Client: The target is a GCN5-related N-acetyltransferase from Alphaproteobacteria: MTDATPRATLKGALDRHVATLVAMATPDWPISADHCFLRVAYDNAMGDRWDQAARRPAWRHLPLDRLAVAVDILARIAAEGLPLLAALNTISLDYRRRHAHALRHHP

The starting minibinder is: MLLSKKELKEILEKIGYEEKKEFLIKAALKGKITEEDFIELYVEYLREDAKILGPGYFPDPPSEEEKEKIFLKEAKNRFEIIKRYVEKNQ

Where do they meet?

Consultant: A binder loop lies against the target's His35, Tyr42, Trp50 and Arg56. Binder helix 3 reaches the target's Arg39, Leu93 and Arg96, while helices 2 and 4 meet its loop around Pro27. Every structure and binding outcome here is computed, not measured.

Client: Where does a variant with binder edits Lys21 to Gln and Pro61 to Asp stand?

Consultant: Ahead of the start in predicted binding, so both edits stay. Gln21 keeps lysine's hydrogen bond to the target's Pro30 backbone. Asp61 rests against target Arg56 as proline did, adding a complementary charge that may help, though neither edit is isolated.

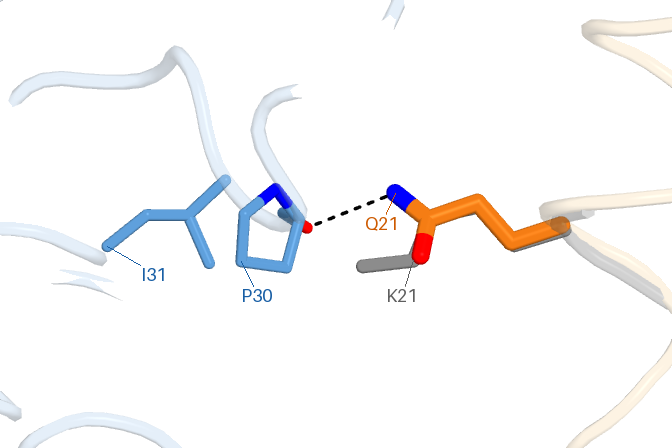
Lys21 to Gln near target Pro30 and Ile31, with the old side chain gray, the new one orange and target residues blue. Throughout, dashed lines are the polar contacts of just the one model drawn; the text counts only contacts that most of the models share.

Client: How do Glu19 to Lys, Glu74 to Ala and Tyr85 to Asp change affinity?

Consultant: They probably raise it, and all carry forward. Ala74 gives up glutamate's hydrogen bond to target His35, which now meets binder Ile70 and bonds with binder Tyr57's side chain. Asp85 retains tyrosine's contact with target Pro27, and position 19 stays off the interface. The smaller alanine may let its neighbours settle around His35.

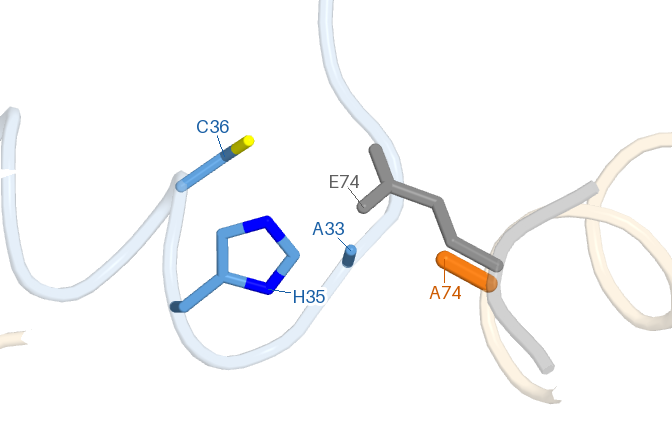
Glu74 to Ala beside target Ala33, His35 and Cys36.

Client: With Asp60 to Ala, Arg84 to Lys and Asp85 to Leu, does it hold on more tightly?

Consultant: Seemingly not; its predicted grip loosens greatly. Lys84 loses arginine's hydrogen bond to the target's Ala25 backbone. Leu85 still meets target Pro27, but binder Leu29 no longer does, and position 60 is marginal either way. The losses around that target loop may be responsible.

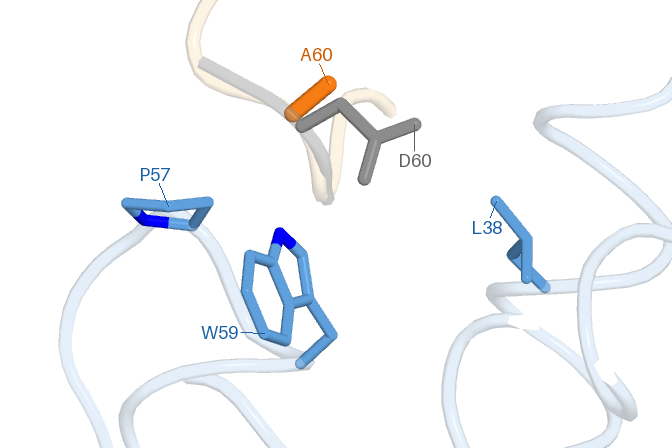
Asp60 to Ala near target Leu38, Pro57 and Trp59.

Client: Your verdict on Leu53 to Ile, Gly56 to Pro and Asp60 to Ala?

Consultant: Far looser by prediction, with no reliable placement on the target. Gly56's backbone had hydrogen-bonded to target Trp50 and Asp51. Proline lacks an amide hydrogen and restricts the backbone, making it a plausible culprit.

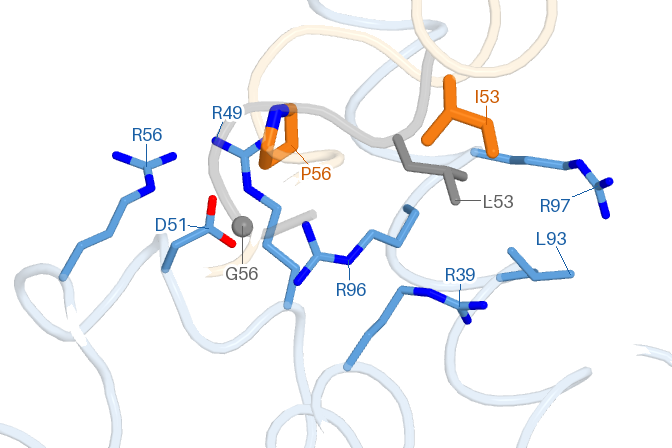
Gly56 to Pro and Leu53 to Ile, with target Arg39, Asp51, Arg56 and Arg96.

Client: Where do Tyr57 to Lys, Ala74 to Leu and Arg78 to Met leave us?

Consultant: Far behind the best design so far in predicted binding, and the docking is uncertain. The edits remove Tyr57's ring from target His35, add bulk nearby, and drop the group through which Arg78 bonds to the target's Thr26, Pro27, Trp29 and Ser32. Their effects can't be separated.

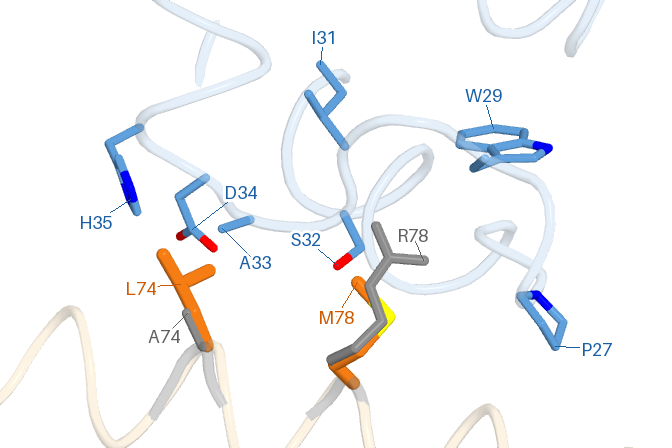
Arg78 to Met and Ala74 to Leu, laid onto the earlier pose near target Trp29, Ser32 and His35.

Client: What do Asp49 to Glu and Leu53 to Ile do to affinity?

Consultant: They probably raise it, making this the best design so far. Ile53 keeps leucine's contacts with target Arg39, Leu93 and Arg96, though not the backbone bond to Arg96. The longer Glu49 just reaches target Cys36, and binder Phe58 and Pro59 regain target His35, which may explain the gain. Ile53 alone therefore seems unlikely to explain the earlier loss.

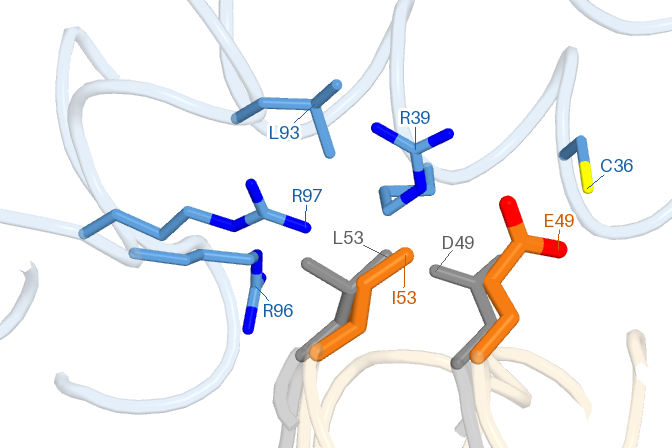
Leu53 to Ile and Asp49 to Glu, with target Cys36, Arg39, Leu93 and Arg96.

Client: Do Gly56 to Ser, Ala74 to Arg and Asp85 to Tyr tighten the hold?

Consultant: Seemingly not; the predicted hold is much weaker, with no trustworthy pose. Even serine might disturb Gly56's backbone bonds to target Trp50 and Asp51, or arginine might crowd target Ala33. Tyr85 was already accommodated in the starting design.

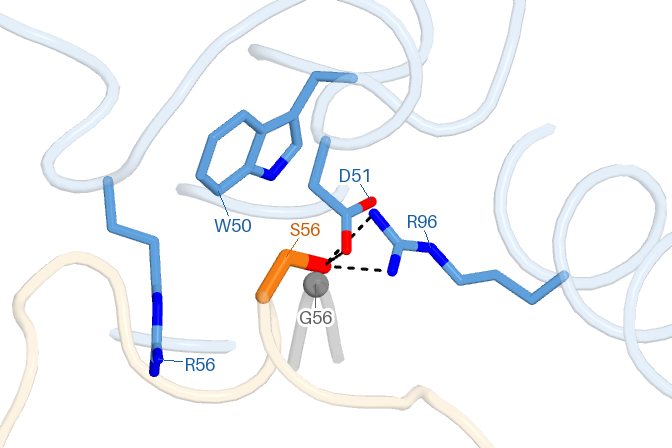
Gly56 to Ser near target Trp50, Asp51 and Arg56.

Client: Phe58 to Tyr, Ala74 to Asn and Asp85 to Val: tighter, looser or the same?

Consultant: Looser, by prediction. Tyr58 stays against target His35, and Val85 against target Pro27. Asn74 hydrogen-bonds to His35, while binder Tyr57's side-chain bond and Ile70's contact there disappear. This resembles the arrangement with Glu74, suggesting that a polar residue here competes with more useful partners.

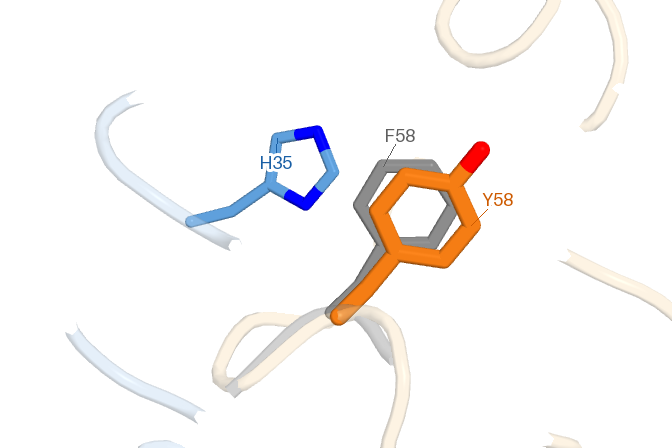
Phe58 to Tyr beside target His35.

Client: How does a variant with Tyr17 to Val, Phe58 to Tyr and Arg78 to Trp compare?

Consultant: It is predicted to fall far behind. Trp78 spreads across the target's Thr26 to Ser32 loop but loses arginine's bonds to its backbone. Tyr58 leaves target His35, binder Pro59 leaves target Trp50, and position 17 makes no lasting contact. The bulky ring may displace the binder.

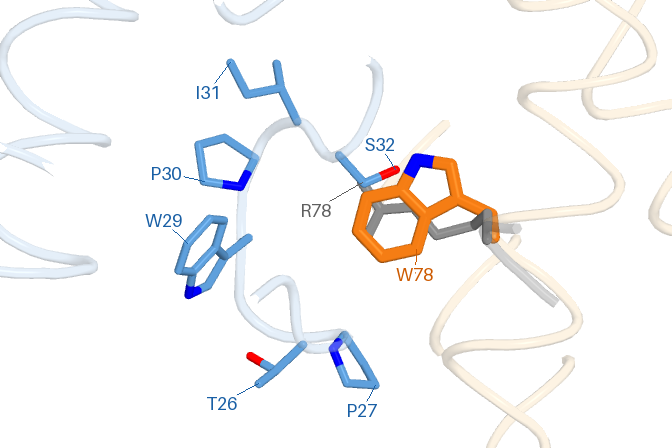
Arg78 to Trp against target Thr26, Pro27, Trp29 and Ser32.

Client: How does affinity respond to Tyr57 to Phe and Asp61 to Asn?

Consultant: It probably drops sharply. Phe57 still meets target His35, but without a hydroxyl it loses the hydrogen bond, and the contact with target Cys36 goes too. Neutral Asn61 only grazes target Arg56. The hydroxyl, the charge or both may matter.

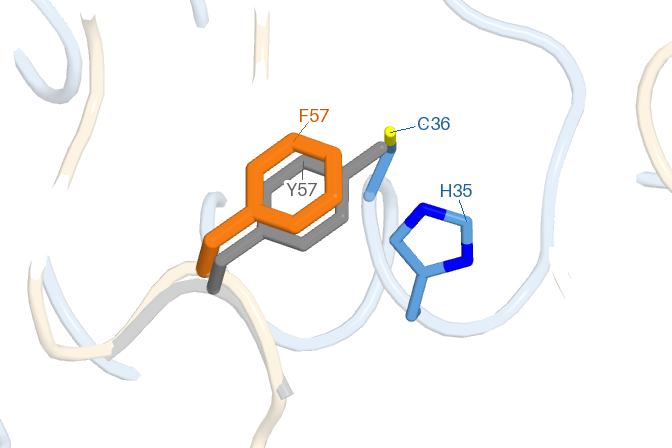
Tyr57 to Phe beside target His35 and Cys36.

Client: Is the grip tighter with Ile52 to Asn and Arg78 to Leu?

Consultant: Seemingly not; the predicted grip stays similar, and the edits aren't kept. Position 52 remains clear of the target. Leu78 merely brushes target Ser32, surrendering all of arginine's hydrogen bonds, so those appear dispensable here.

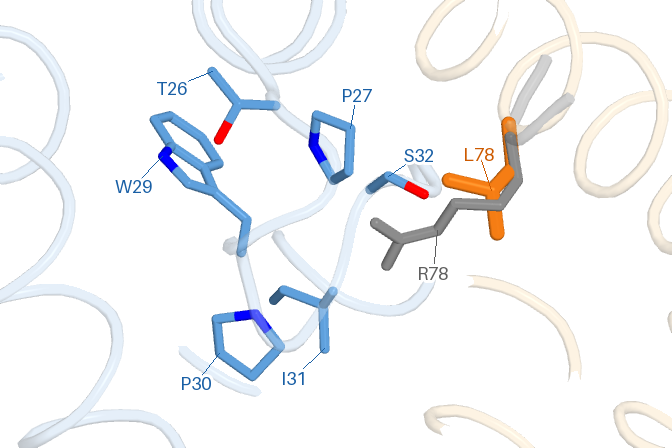
Arg78 to Leu near target Pro27, Trp29 and Ser32.

Client: And the verdict on Glu18 to Gly, Pro59 to Leu and Arg78 to Ile?

Consultant: Much looser in the model. Leu59 occupies proline's spot among target His35, Leu38, Tyr42 and Trp50 but loses the backbone bond to target Ala58, and binder Gly56 releases Trp50. Ile78 makes as little contact as Leu78 did, so I suspect the loss of proline's rigidity, though Gly18 could also destabilize its helix.

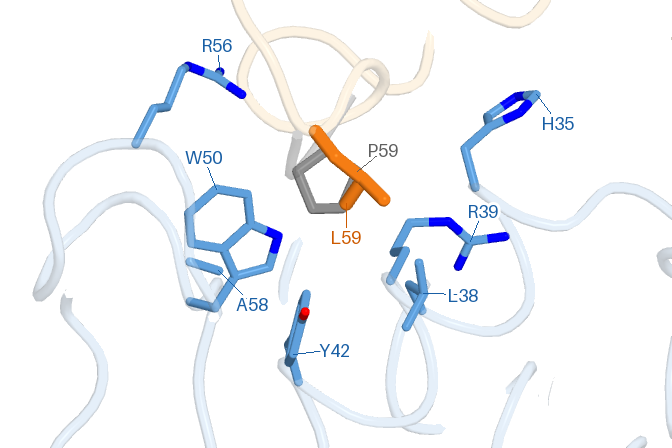
Pro59 to Leu among target His35, Leu38, Tyr42, Trp50 and Ala58.

Client: Where does the variant with Glu13 to Gln, Gly54 to Leu and Gly56 to Asp rank?

Consultant: Far behind in predicted binding. Position 13 stays out of contact, but the binder shifts. Leu54's backbone bonds to target Arg56, and Asp56 trades glycine's bonds to target Trp50 and Asp51 for one to Ala58. Binder Phe58 and Pro59 leave target His35, so the new contacts apparently cost the loop its fit.

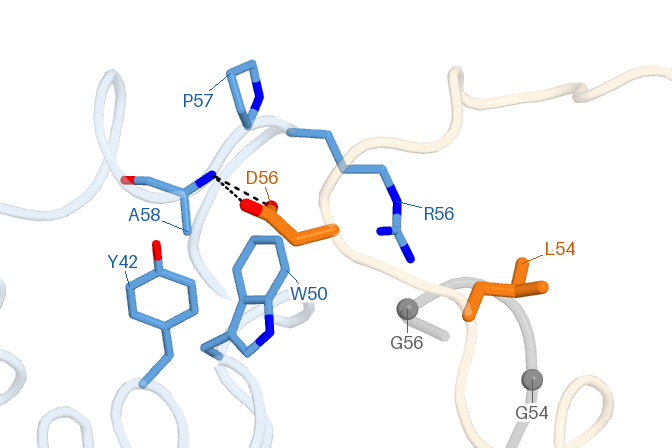
Gly56 to Asp and Gly54 to Leu near target Trp50, Arg56 and Ala58, with the old binder laid onto the new pose.

Client: What happens to affinity with Tyr57 to Asp, Asp61 to Gln and Asn77 to Gln?

Consultant: It probably falls steeply. Short Asp57 scarcely reaches target His35, losing tyrosine's packing and hydrogen bond, and Gln61 draws back from target Arg56. Position 77 remains peripheral. Again the ring position and the charge change together, so either could be responsible.

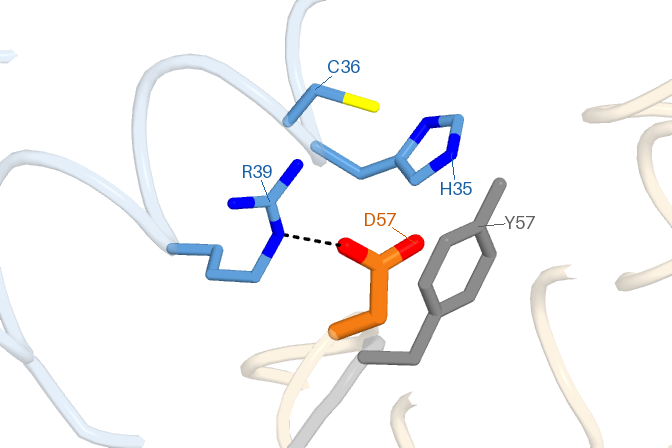
Tyr57 to Asp near target His35, Cys36 and Arg39.

Client: Do Pro55 to Thr and Ile82 to Thr give a firmer hold?

Consultant: Seemingly not; the modelled hold is about the same, so neither is adopted. Thr55 keeps the backbone bond to target Arg56 and adds a hydrogen bond to target Asp51, while Thr82 loses most of isoleucine's contact with target Pro27. These may cancel, or both may be minor.

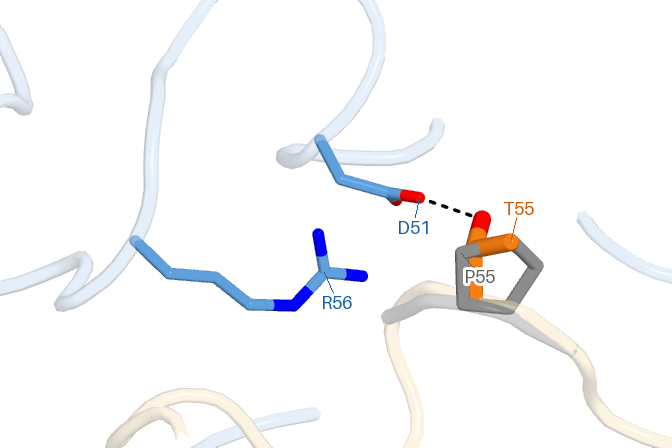
Pro55 to Thr beside target Asp51 and Arg56.

Client: Tighter, looser or the same with Gly56 to Phe and Pro59 to Tyr?

Consultant: Predicted to be far looser. Phe56 loses the backbone bonds to target Trp50 and Asp51, and Tyr59 retains only target Leu38 from proline's pocket. Binder Ile53 also leaves target Arg39 and Arg96. The large rings probably don't fit this snug stretch.

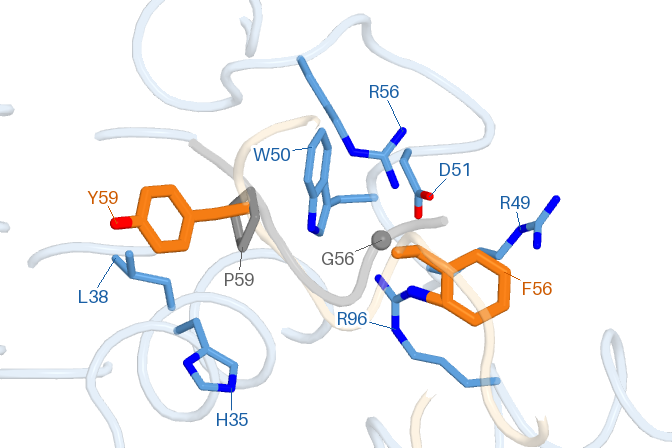
Pro59 to Tyr and Gly56 to Phe, with target His35, Leu38, Trp50 and Asp51.

Client: Which design is best overall?

Consultant: The one carrying Glu19 to Lys, Lys21 to Gln, Asp49 to Glu, Leu53 to Ile, Pro61 to Asp, Glu74 to Ala and Tyr85 to Asp. Its interface is confidently modelled, and its predicted binding is far better than the start's: MLLSKKELKEILEKIGYEKKQEFLIKAALKGKITEEDFIELYVEYLREEAKIIGPGYFPDDPSEEEKEKIFLKAAKNRFEIIKRDVEKNQ

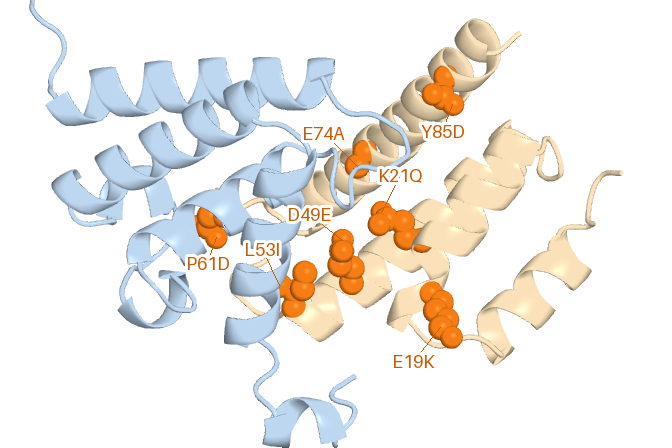
The final complex, target pale blue and binder pale orange, with side chains that differ from the start as orange spheres.

Client: So what does this target want from a binder?

Consultant: The predictions chiefly favor a closely fitted loop, though grouped edits make each assignment an inference. That means Gly56 with its backbone against target Trp50 and Asp51, Tyr57 offering a ring and hydroxyl to target His35, compact Pro59 in the pocket by target Tyr42, and acidic Asp61 near target Arg56.

Around it, they favor hydrophobic Ile53 by target Leu93, small Ala74 leaving room at target His35, and Arg84 reaching the target's Ala25 backbone. Binder positions 55 and 82 seem to tolerate threonine, and 78 leucine, although the other replacements at 78 all appear in much poorer variants. The predictions argue against any side chain at 56, larger residues at 59 or 74, and giving up Tyr57, especially together with Asp61's charge.